User: How does this starting nanobody sit on its target, an acylphosphatase from Candidatus Curtissbacteria?

Target: MNARIHLKITGQVQGVFFRRSAKIEADKLGIVGWVKNSDDGSVEVMTQGEKKSMDKFIKWCNKGPPFAKIEKVDVHWEKELHDFEDFSIHD

Nanobody: QVQLQESGGGLVQAGGSLRLSCVASGRISDTTIMVWFRQAPGKERKFVAAILDEETAYAESVKGRFTISRDNAKNTVHLQMNSLKPEDTAVYYCHSRDLLLNVEYWGKGTQVTVSS

Modelled complex:
């Protein structure tokens, strides 16, 4: 069963290879969507796929790449599915 | 299993330079983050510099003084440390995280001591 989530990740999360790490993890999990740096210093993710994969991705985001410092991961589950074909890095 | 071996540490006067090396026992892929951390006595381990493929990142305290680079043919990552200060004194650890396999390794560390 597919689901879509919107994540906001706060902490020392920009300039730590978060977006590229997230794409590698998302591609491994077979989930689609996007990741971007936001102007407030957070990383924002929209991703869609199987619920089990969403749970694994959320768990990964709470750890992040090796020198990131994750303070908070806000998760919002969405009802509507979107037309994504891959997981992309946005500027 | 990948093993990481650091070398190049030592005693140097303030203002001097050192070049650290980290040799990996296996291939360093373009999905592997190589990181230098350092730990001063009684303090927590702190990020220094990282490289992922051709992208680099630096702690603010070392920007402009330290340069991380990698030599894929030799499975080696280097940390060129210039304009060294006594506050750079620490054990420097090499760390790897393969993002595709989600495995990580630590070296044993190399001591850098900067005298005034």
């Amino acid at each position: 069963m597919n689901a879509r989530i919107h994540l906001k990740i706060t902490g020392q999360v920009q300039g730590v290879f978060f977006r590229r790490s997230a794409k590698i993890e998302a591609d491994k999990l077979g989930i689609v969507g996007w990741v971007k740096n936001s102007d407030d210093g957070s990383v924002e993710v929209m991703t869609q796929g199987e619920k089990k994969s969403m749970d694994k991705f959320i768990k990964w985001c709470n750890k992040g790449p090796p020198f990131a410092k994750i303070e908070k991961v806000d998760v919002h589950w969405e009802k509507e599915l979107h037309d994504f074909e891959d997981f992309s890095i946005h500027d | 299993q990948v093993q990481l071996q650091e070398s190049g540490g030592g005693l140097v006067q303030a203002g001097g330079s050192l070049r650290l090396s980290c040799v990996a026992s296996g291939r360093i892929s373009d999905t592997t983050i190589m990181v230098w951390f350092r730990q001063a006595p009684g303090k927590e381990r702190k990020f220094v510099a990282a490289i992922l493929d051709e992208e680099t990142a630096y702690a603010e305290s070392v920007k402009g003084r330290f340069t991380i680079s990698r030599d894929n043919a030799k499975n080696t990552v280097h940390l060129q440390m210039n304009s060294l200060k006594p506050e750079d004194t620490a054990v420097y650890y090499c760390h790897s995280r393969d993002l595709l396999l989600n495995v990580e390794y630590w070296g044993k560390g190399t001591q850098v001591t900067v005298s005034s």

Reply: Numbering each chain sequentially, the binder's Ile33, Ala50, Leu52, Glu55 and Ala57 surround Phe17 on a target loop. Framework residues Phe37 and Phe47 meet the target's Phe67, while CDR3's His95 and Arg97 meet its Pro66. On the helical side, binder Asp53 forms a salt bridge with Arg20, Thr31 and Leu99 rest against Ile24, and Leu100 makes a backbone hydrogen bond to Lys28. All structures and binding changes here are computed, not measured.

User: After Glu54Asp/Ala57Arg/Arg97His in the binder, does binding go down?

Reply: No, it is predicted to stay about level, so the starting design remains the current lead. Arg57 keeps alanine's contacts with the target's Phe17 and Phe67 and adds Gly15. Asp54 only grazes Arg20, and His97 meets Pro66 as arginine does.

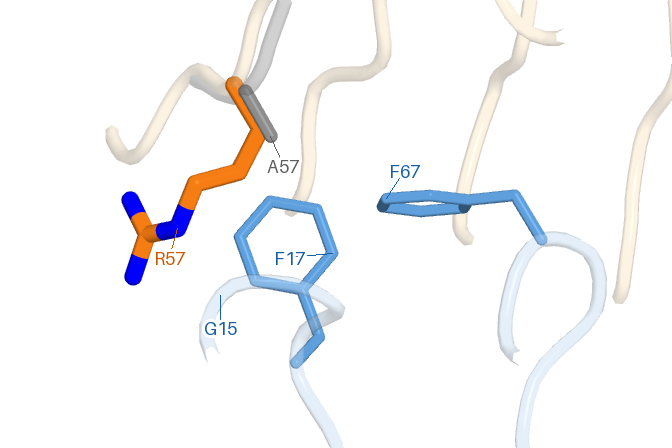
Ala57Arg beside target Gly15, Phe17 and Phe67, with the old side chain gray, the new one orange and target residues blue. Throughout, dashed lines are the polar contacts of just the one model drawn; the text goes by what most predictions agree on, which may be fewer bonds.

User: Rate Ala57Met as positive, negative or null for affinity.

Reply: Positive, by prediction, and it becomes the current lead. Methionine retains the target's Phe17 and Phe67 and also reaches Val16, so a longer nonpolar side chain probably fills this greasy patch better. Binder Leu99 gains Pro66, and Leu100 trades its Lys28 hydrogen bond for contact with Ile24.

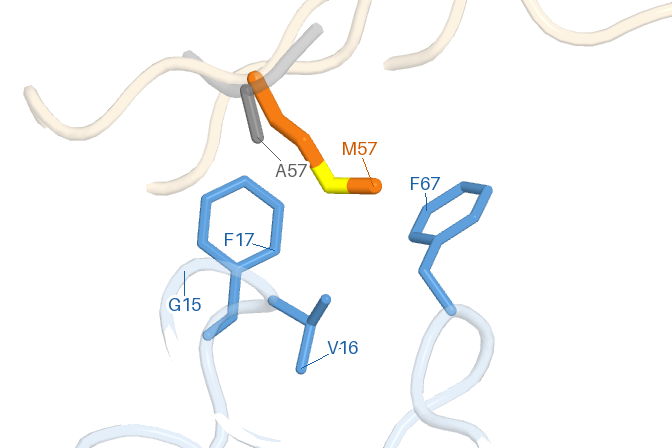
Ala57Met with target Gly15, Val16, Phe17 and Phe67.

User: By your best estimate, does Thr31Lys/Arg97Pro strengthen, weaken or preserve binding?

Reply: It weakens it greatly, by this estimate, and is dropped. Lys31 still meets the target's Ile24, and Pro97 sits against Pro66, but binder Leu99 loses Ser21, Ile24 and Pro66. Proline may bend CDR3 out of position, though the lysine could contribute too.

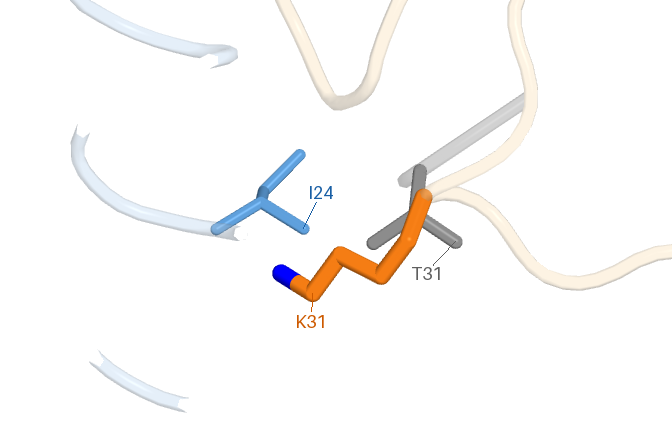
Thr31Lys next to target Ile24.

User: Does binding fall with Asp53Ala/Leu99His/Leu100Trp?

Reply: Yes, the predicted fall is steep, so the lead stays. Ala53 cannot form the salt bridge with the target's Arg20. His99 gives up Pro66 while gaining Trp60 and a hydrogen bond to Glu25, and Trp100 adds Lys28. The new contacts apparently fail to offset the losses.

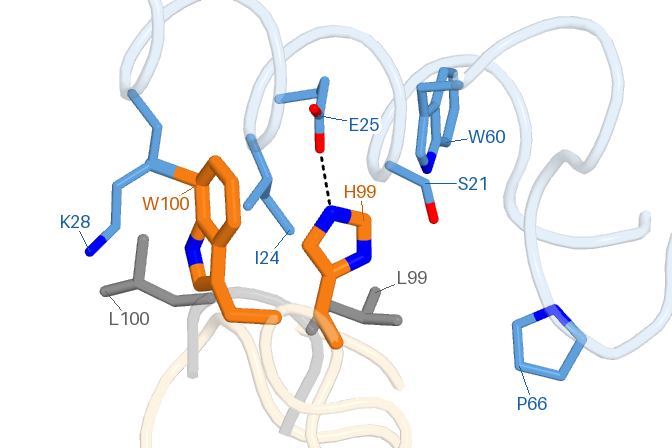
Leu99His/Leu100Trp among target Ser21, Ile24, Glu25, Lys28, Trp60 and Pro66.

User: Is Ile33Asn/Glu55Asp/Thr56Leu positive, negative or null?

Reply: Strongly negative in the prediction, with no reliable placement on the target, and it is discarded. In the lead, Ile33 bridges the target's Phe17 and Pro66, Glu55 lies against Phe17 and Arg20, and Thr56 skims Phe17. Polar asparagine between two nonpolar rings is a plausible cause, but it is not tested alone.

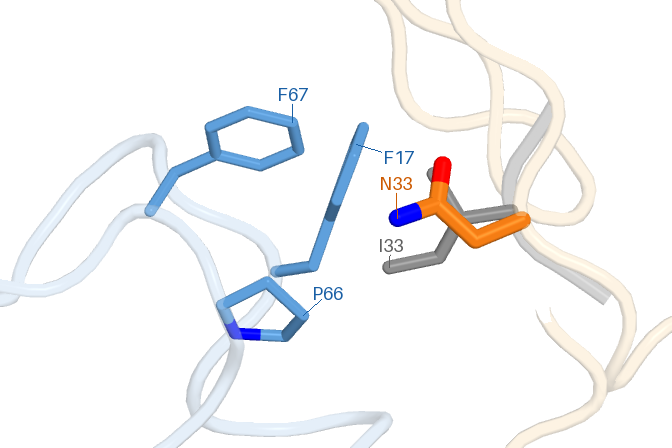
Ile33Asn laid onto the earlier design's pose, with target Phe17, Pro66 and Phe67.

User: What is your estimate for Leu52Met/Glu55Gly?

Reply: Binding is roughly preserved, by this estimate, and the lead is unchanged. Met52 covers the target's Phe17 and Arg20 as leucine does, which suggests another nonpolar side chain can serve. Gly55 gives up most of glutamate's contact, and binder Asp53 loses its salt bridge, at little net cost.

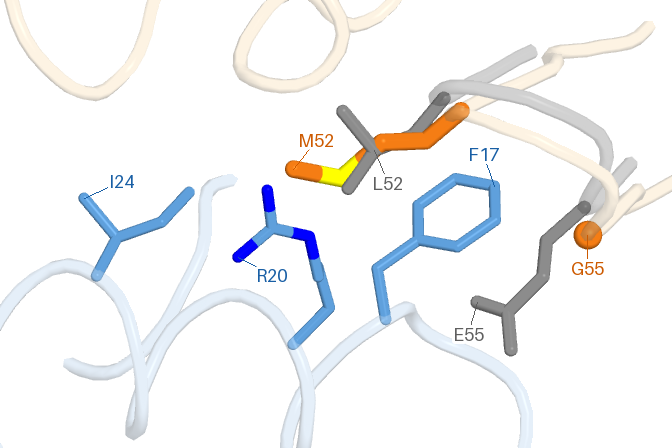
Leu52Met/Glu55Gly near target Phe17, Arg20 and Ile24.

User: After Val35Ile/Ala50Gln/Asp53Leu, is binding lower?

Reply: Yes, far lower in the prediction, which finds no dependable arrangement for the complex. The lead stands, with Val35 against the target's Phe67, Ala50 against Phe17 and Asp53 paired with Arg20. Larger side chains may crowd the two rings while leucine removes the charge pairing, but these effects cannot be separated.

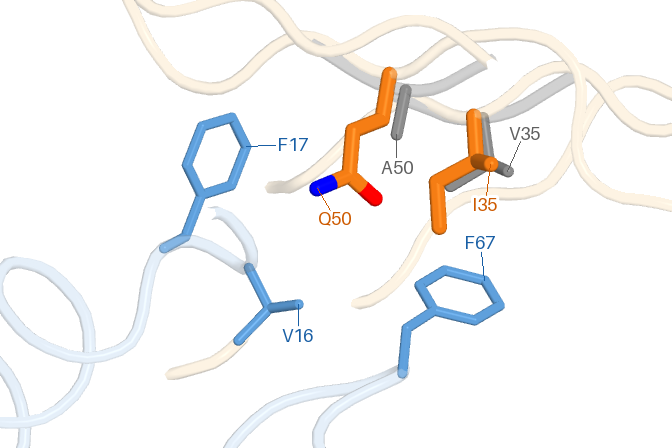
Ala50Gln/Val35Ile with target Val16, Phe17 and Phe67.

User: How would you rate Ile33Pro for affinity?

Reply: Very negative, as modelled, so isoleucine stays. Proline keeps the target's Pro66 but loses Phe17, and the binder shifts. Despite new contacts elsewhere, binder Leu99 comes away from Ser21, Ile24 and Pro66. This single mutation suggests that Ile33 helps seat the whole interface, through its reach or its backbone shape.

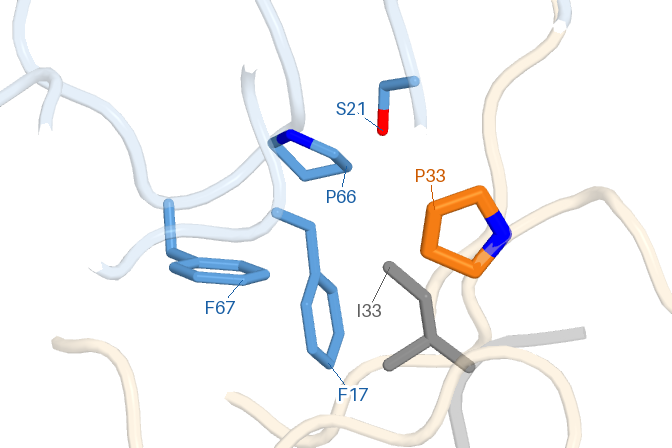
Ile33Pro with target Phe17, Ser21, Pro66 and Phe67.

User: Would Thr31Asn/Ile51Val strengthen, weaken or preserve binding?

Reply: It is expected to preserve it, and neither mutation is kept. Asn31 meets the target's Ile24 as threonine does, and Val51, like isoleucine, hardly reaches Phe17. Both positions seem to accept modest changes.

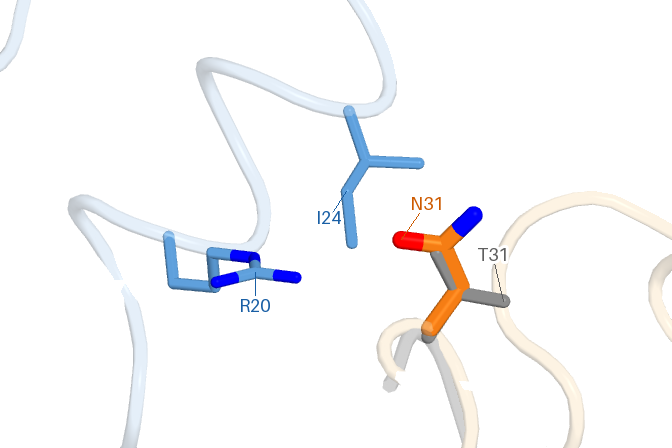
Thr31Asn near target Arg20 and Ile24.

User: Does Leu99Thr reduce binding?

Reply: Yes, predicted binding drops, and leucine stays. It spans the target's Ser21, Ile24 and Pro66, whereas threonine only brushes the first two. The shorter, more polar side chain probably leaves the space between helix and loop underfilled.

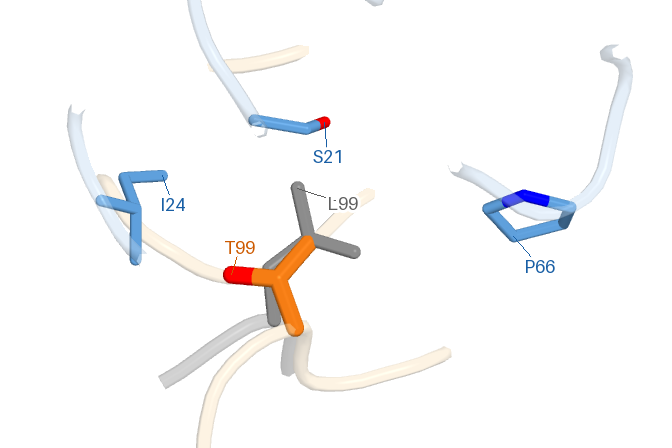
Leu99Thr with target Ser21, Ile24 and Pro66.

User: Rate Asp53Glu/Leu100Tyr as positive, negative or null.

Reply: Positive, as computed, and this variant becomes the current lead. Glu53 maintains the salt bridge with the target's Arg20. Tyr100 keeps Ile24, lies against Lys28 and restores the backbone hydrogen bond to it. An aromatic ring suits lysine's long carbon chain, although the gain belongs to the pair of mutations.

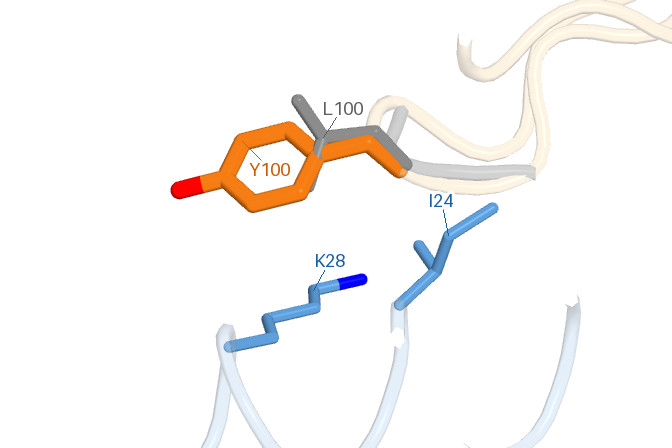
Leu100Tyr against target Ile24 and Lys28.

User: What is your best estimate for Leu52Lys?

Reply: Much weaker binding, by this estimate, with no trustworthy pose, so leucine is retained. It lies against the target's Phe17 and Arg20. Lysine would put a positive charge beside both a nonpolar ring and another positive charge, a likely mismatch.

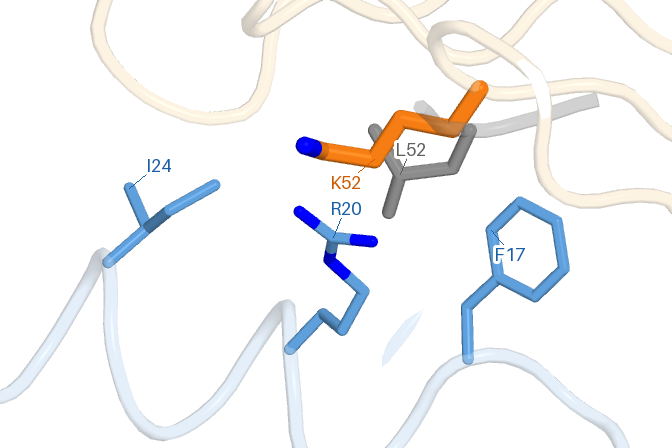
Leu52Lys near target Phe17, Arg20 and Ile24.

User: Does binding decline after Glu54Asp/Arg97Ile/Tyr100Phe?

Reply: No, it is predicted to rise, making this the current lead. Position 54 goes from no steady contact to a salt bridge with the target's Arg20. Binder Glu55 also pairs with Arg20 and Leu52 gains a backbone hydrogen bond to it, while Glu53 loses its bridge.

Ile97 offers Pro66 a nonpolar partner, and Phe100 keeps tyrosine's contacts, so the hydroxyl looks dispensable. No mutation earns sole credit, and Glu54Asp also appears in an earlier variant that stays level.

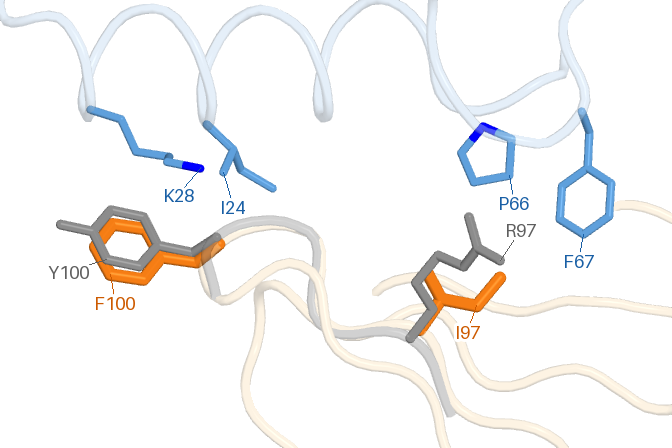
Tyr100Phe/Arg97Ile with target Ile24, Lys28, Pro66 and Phe67.

User: Is Thr56Ser/Ile97Tyr/Leu99Phe positive, negative or null for affinity?

Reply: Heavily negative, by prediction, and it is set aside. Ser56 still skims the target's Phe17 and Tyr97 still meets Pro66, but Phe99 loses Pro66. Binder Phe100 also loses Ile24, and Leu52 its hydrogen bond, although Glu53 regains its bridge. Two added rings may be too bulky for CDR3 to settle.

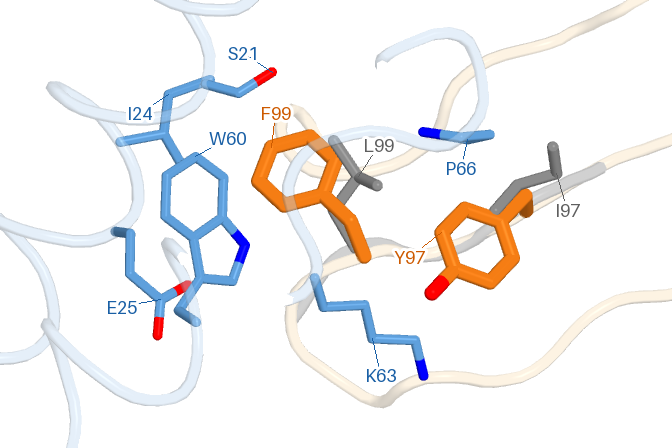
Leu99Phe/Ile97Tyr, with the old binder laid onto the new pose, near target Ser21, Ile24, Trp60 and Pro66.

User: Do you estimate that Leu52Gln strengthens, weakens or preserves binding?

Reply: It weakens it sharply, by this estimate, so the lead holds. Gln52 still touches the target's Phe17 and Arg20 but lacks leucine's backbone hydrogen bond, while binder Glu53 and Leu99 gain polar contacts. Contacts alone hardly explain so large a drop. Together with the lysine and methionine variants, it suggests that this position needs to be nonpolar.

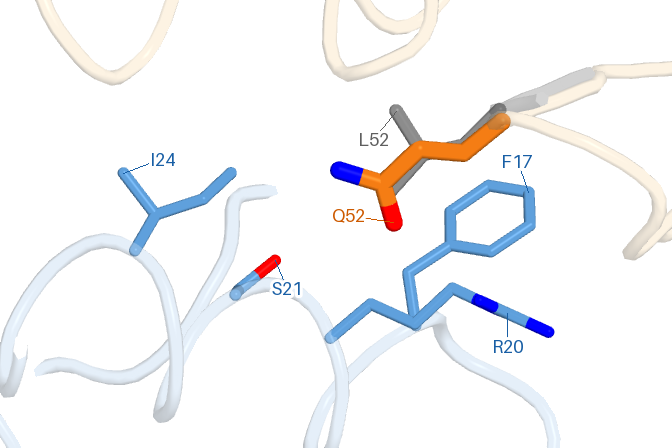
Leu52Gln with target Phe17, Arg20, Ser21 and Ile24.

User: With Ala50Pro/Ile97Tyr, does binding go down?

Reply: Yes, in the prediction, and neither mutation is kept. Pro50 adds the target's Phe67 to alanine's Phe17 contact, and Tyr97 stays on Pro66. However, binder Met57 loses Phe17 and Leu99 loses Pro66. Both Tyr97 variants show that last loss, hinting that the ring displaces its neighbour.

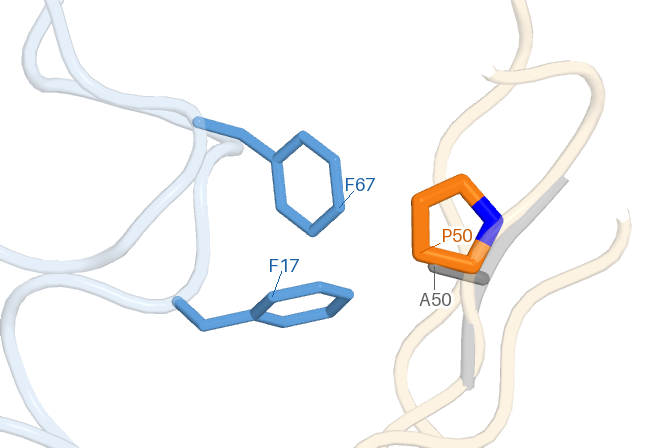
Ala50Pro beside target Phe17 and Phe67.

User: Which design is best overall, and what does this target want?

Reply: The best carries Asp53Glu/Glu54Asp/Ala57Met/Arg97Ile/Leu100Phe. It is predicted to bind far better than the start, with a confidently modelled interface.

Final design: QVQLQESGGGLVQAGGSLRLSCVASGRISDTTIMVWFRQAPGKERKFVAAILEDETMYAESVKGRFTISRDNAKNTVHLQMNSLKPEDTAVYYCHSIDLFLNVEYWGKGTQVTVSS

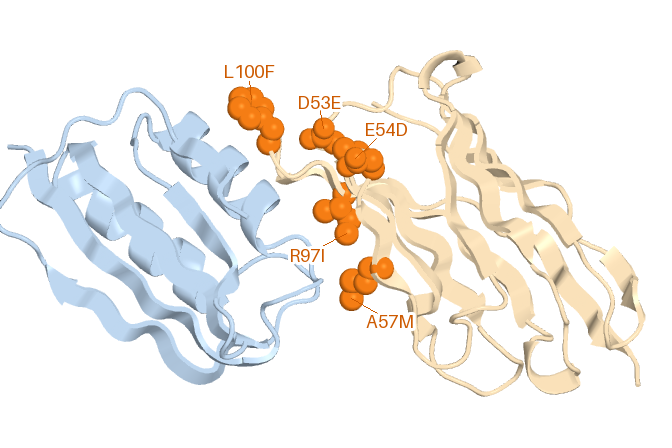
The whole final complex, with the target pale blue, the binder pale orange and side chains that differ from the start as orange spheres.

The predictions favor nonpolar cover over the target's Val16, Phe17, Pro66 and Phe67, supplied by binder Ile33, Leu52 and Met57 alongside the smaller Val35 and Ala50 and framework Phe47. Leucine at binder position 99 links the target's Ser21 and Ile24 to Pro66, and threonine does not replace it. With less certainty, since these come from combined mutations, they favor isoleucine at 97, an aromatic ring at 100 against the target's Ile24 and Lys28, and acidic side chains at 53 to 55 around its Arg20.

They argue against polar or positively charged side chains at binder position 52, proline at 33 and, more tentatively, proline or tyrosine at 97 and rings at 99. Above all, they favor keeping the binder's Leu52 and Leu99 seated, since extra contacts elsewhere repeatedly fail to make up for disturbing them.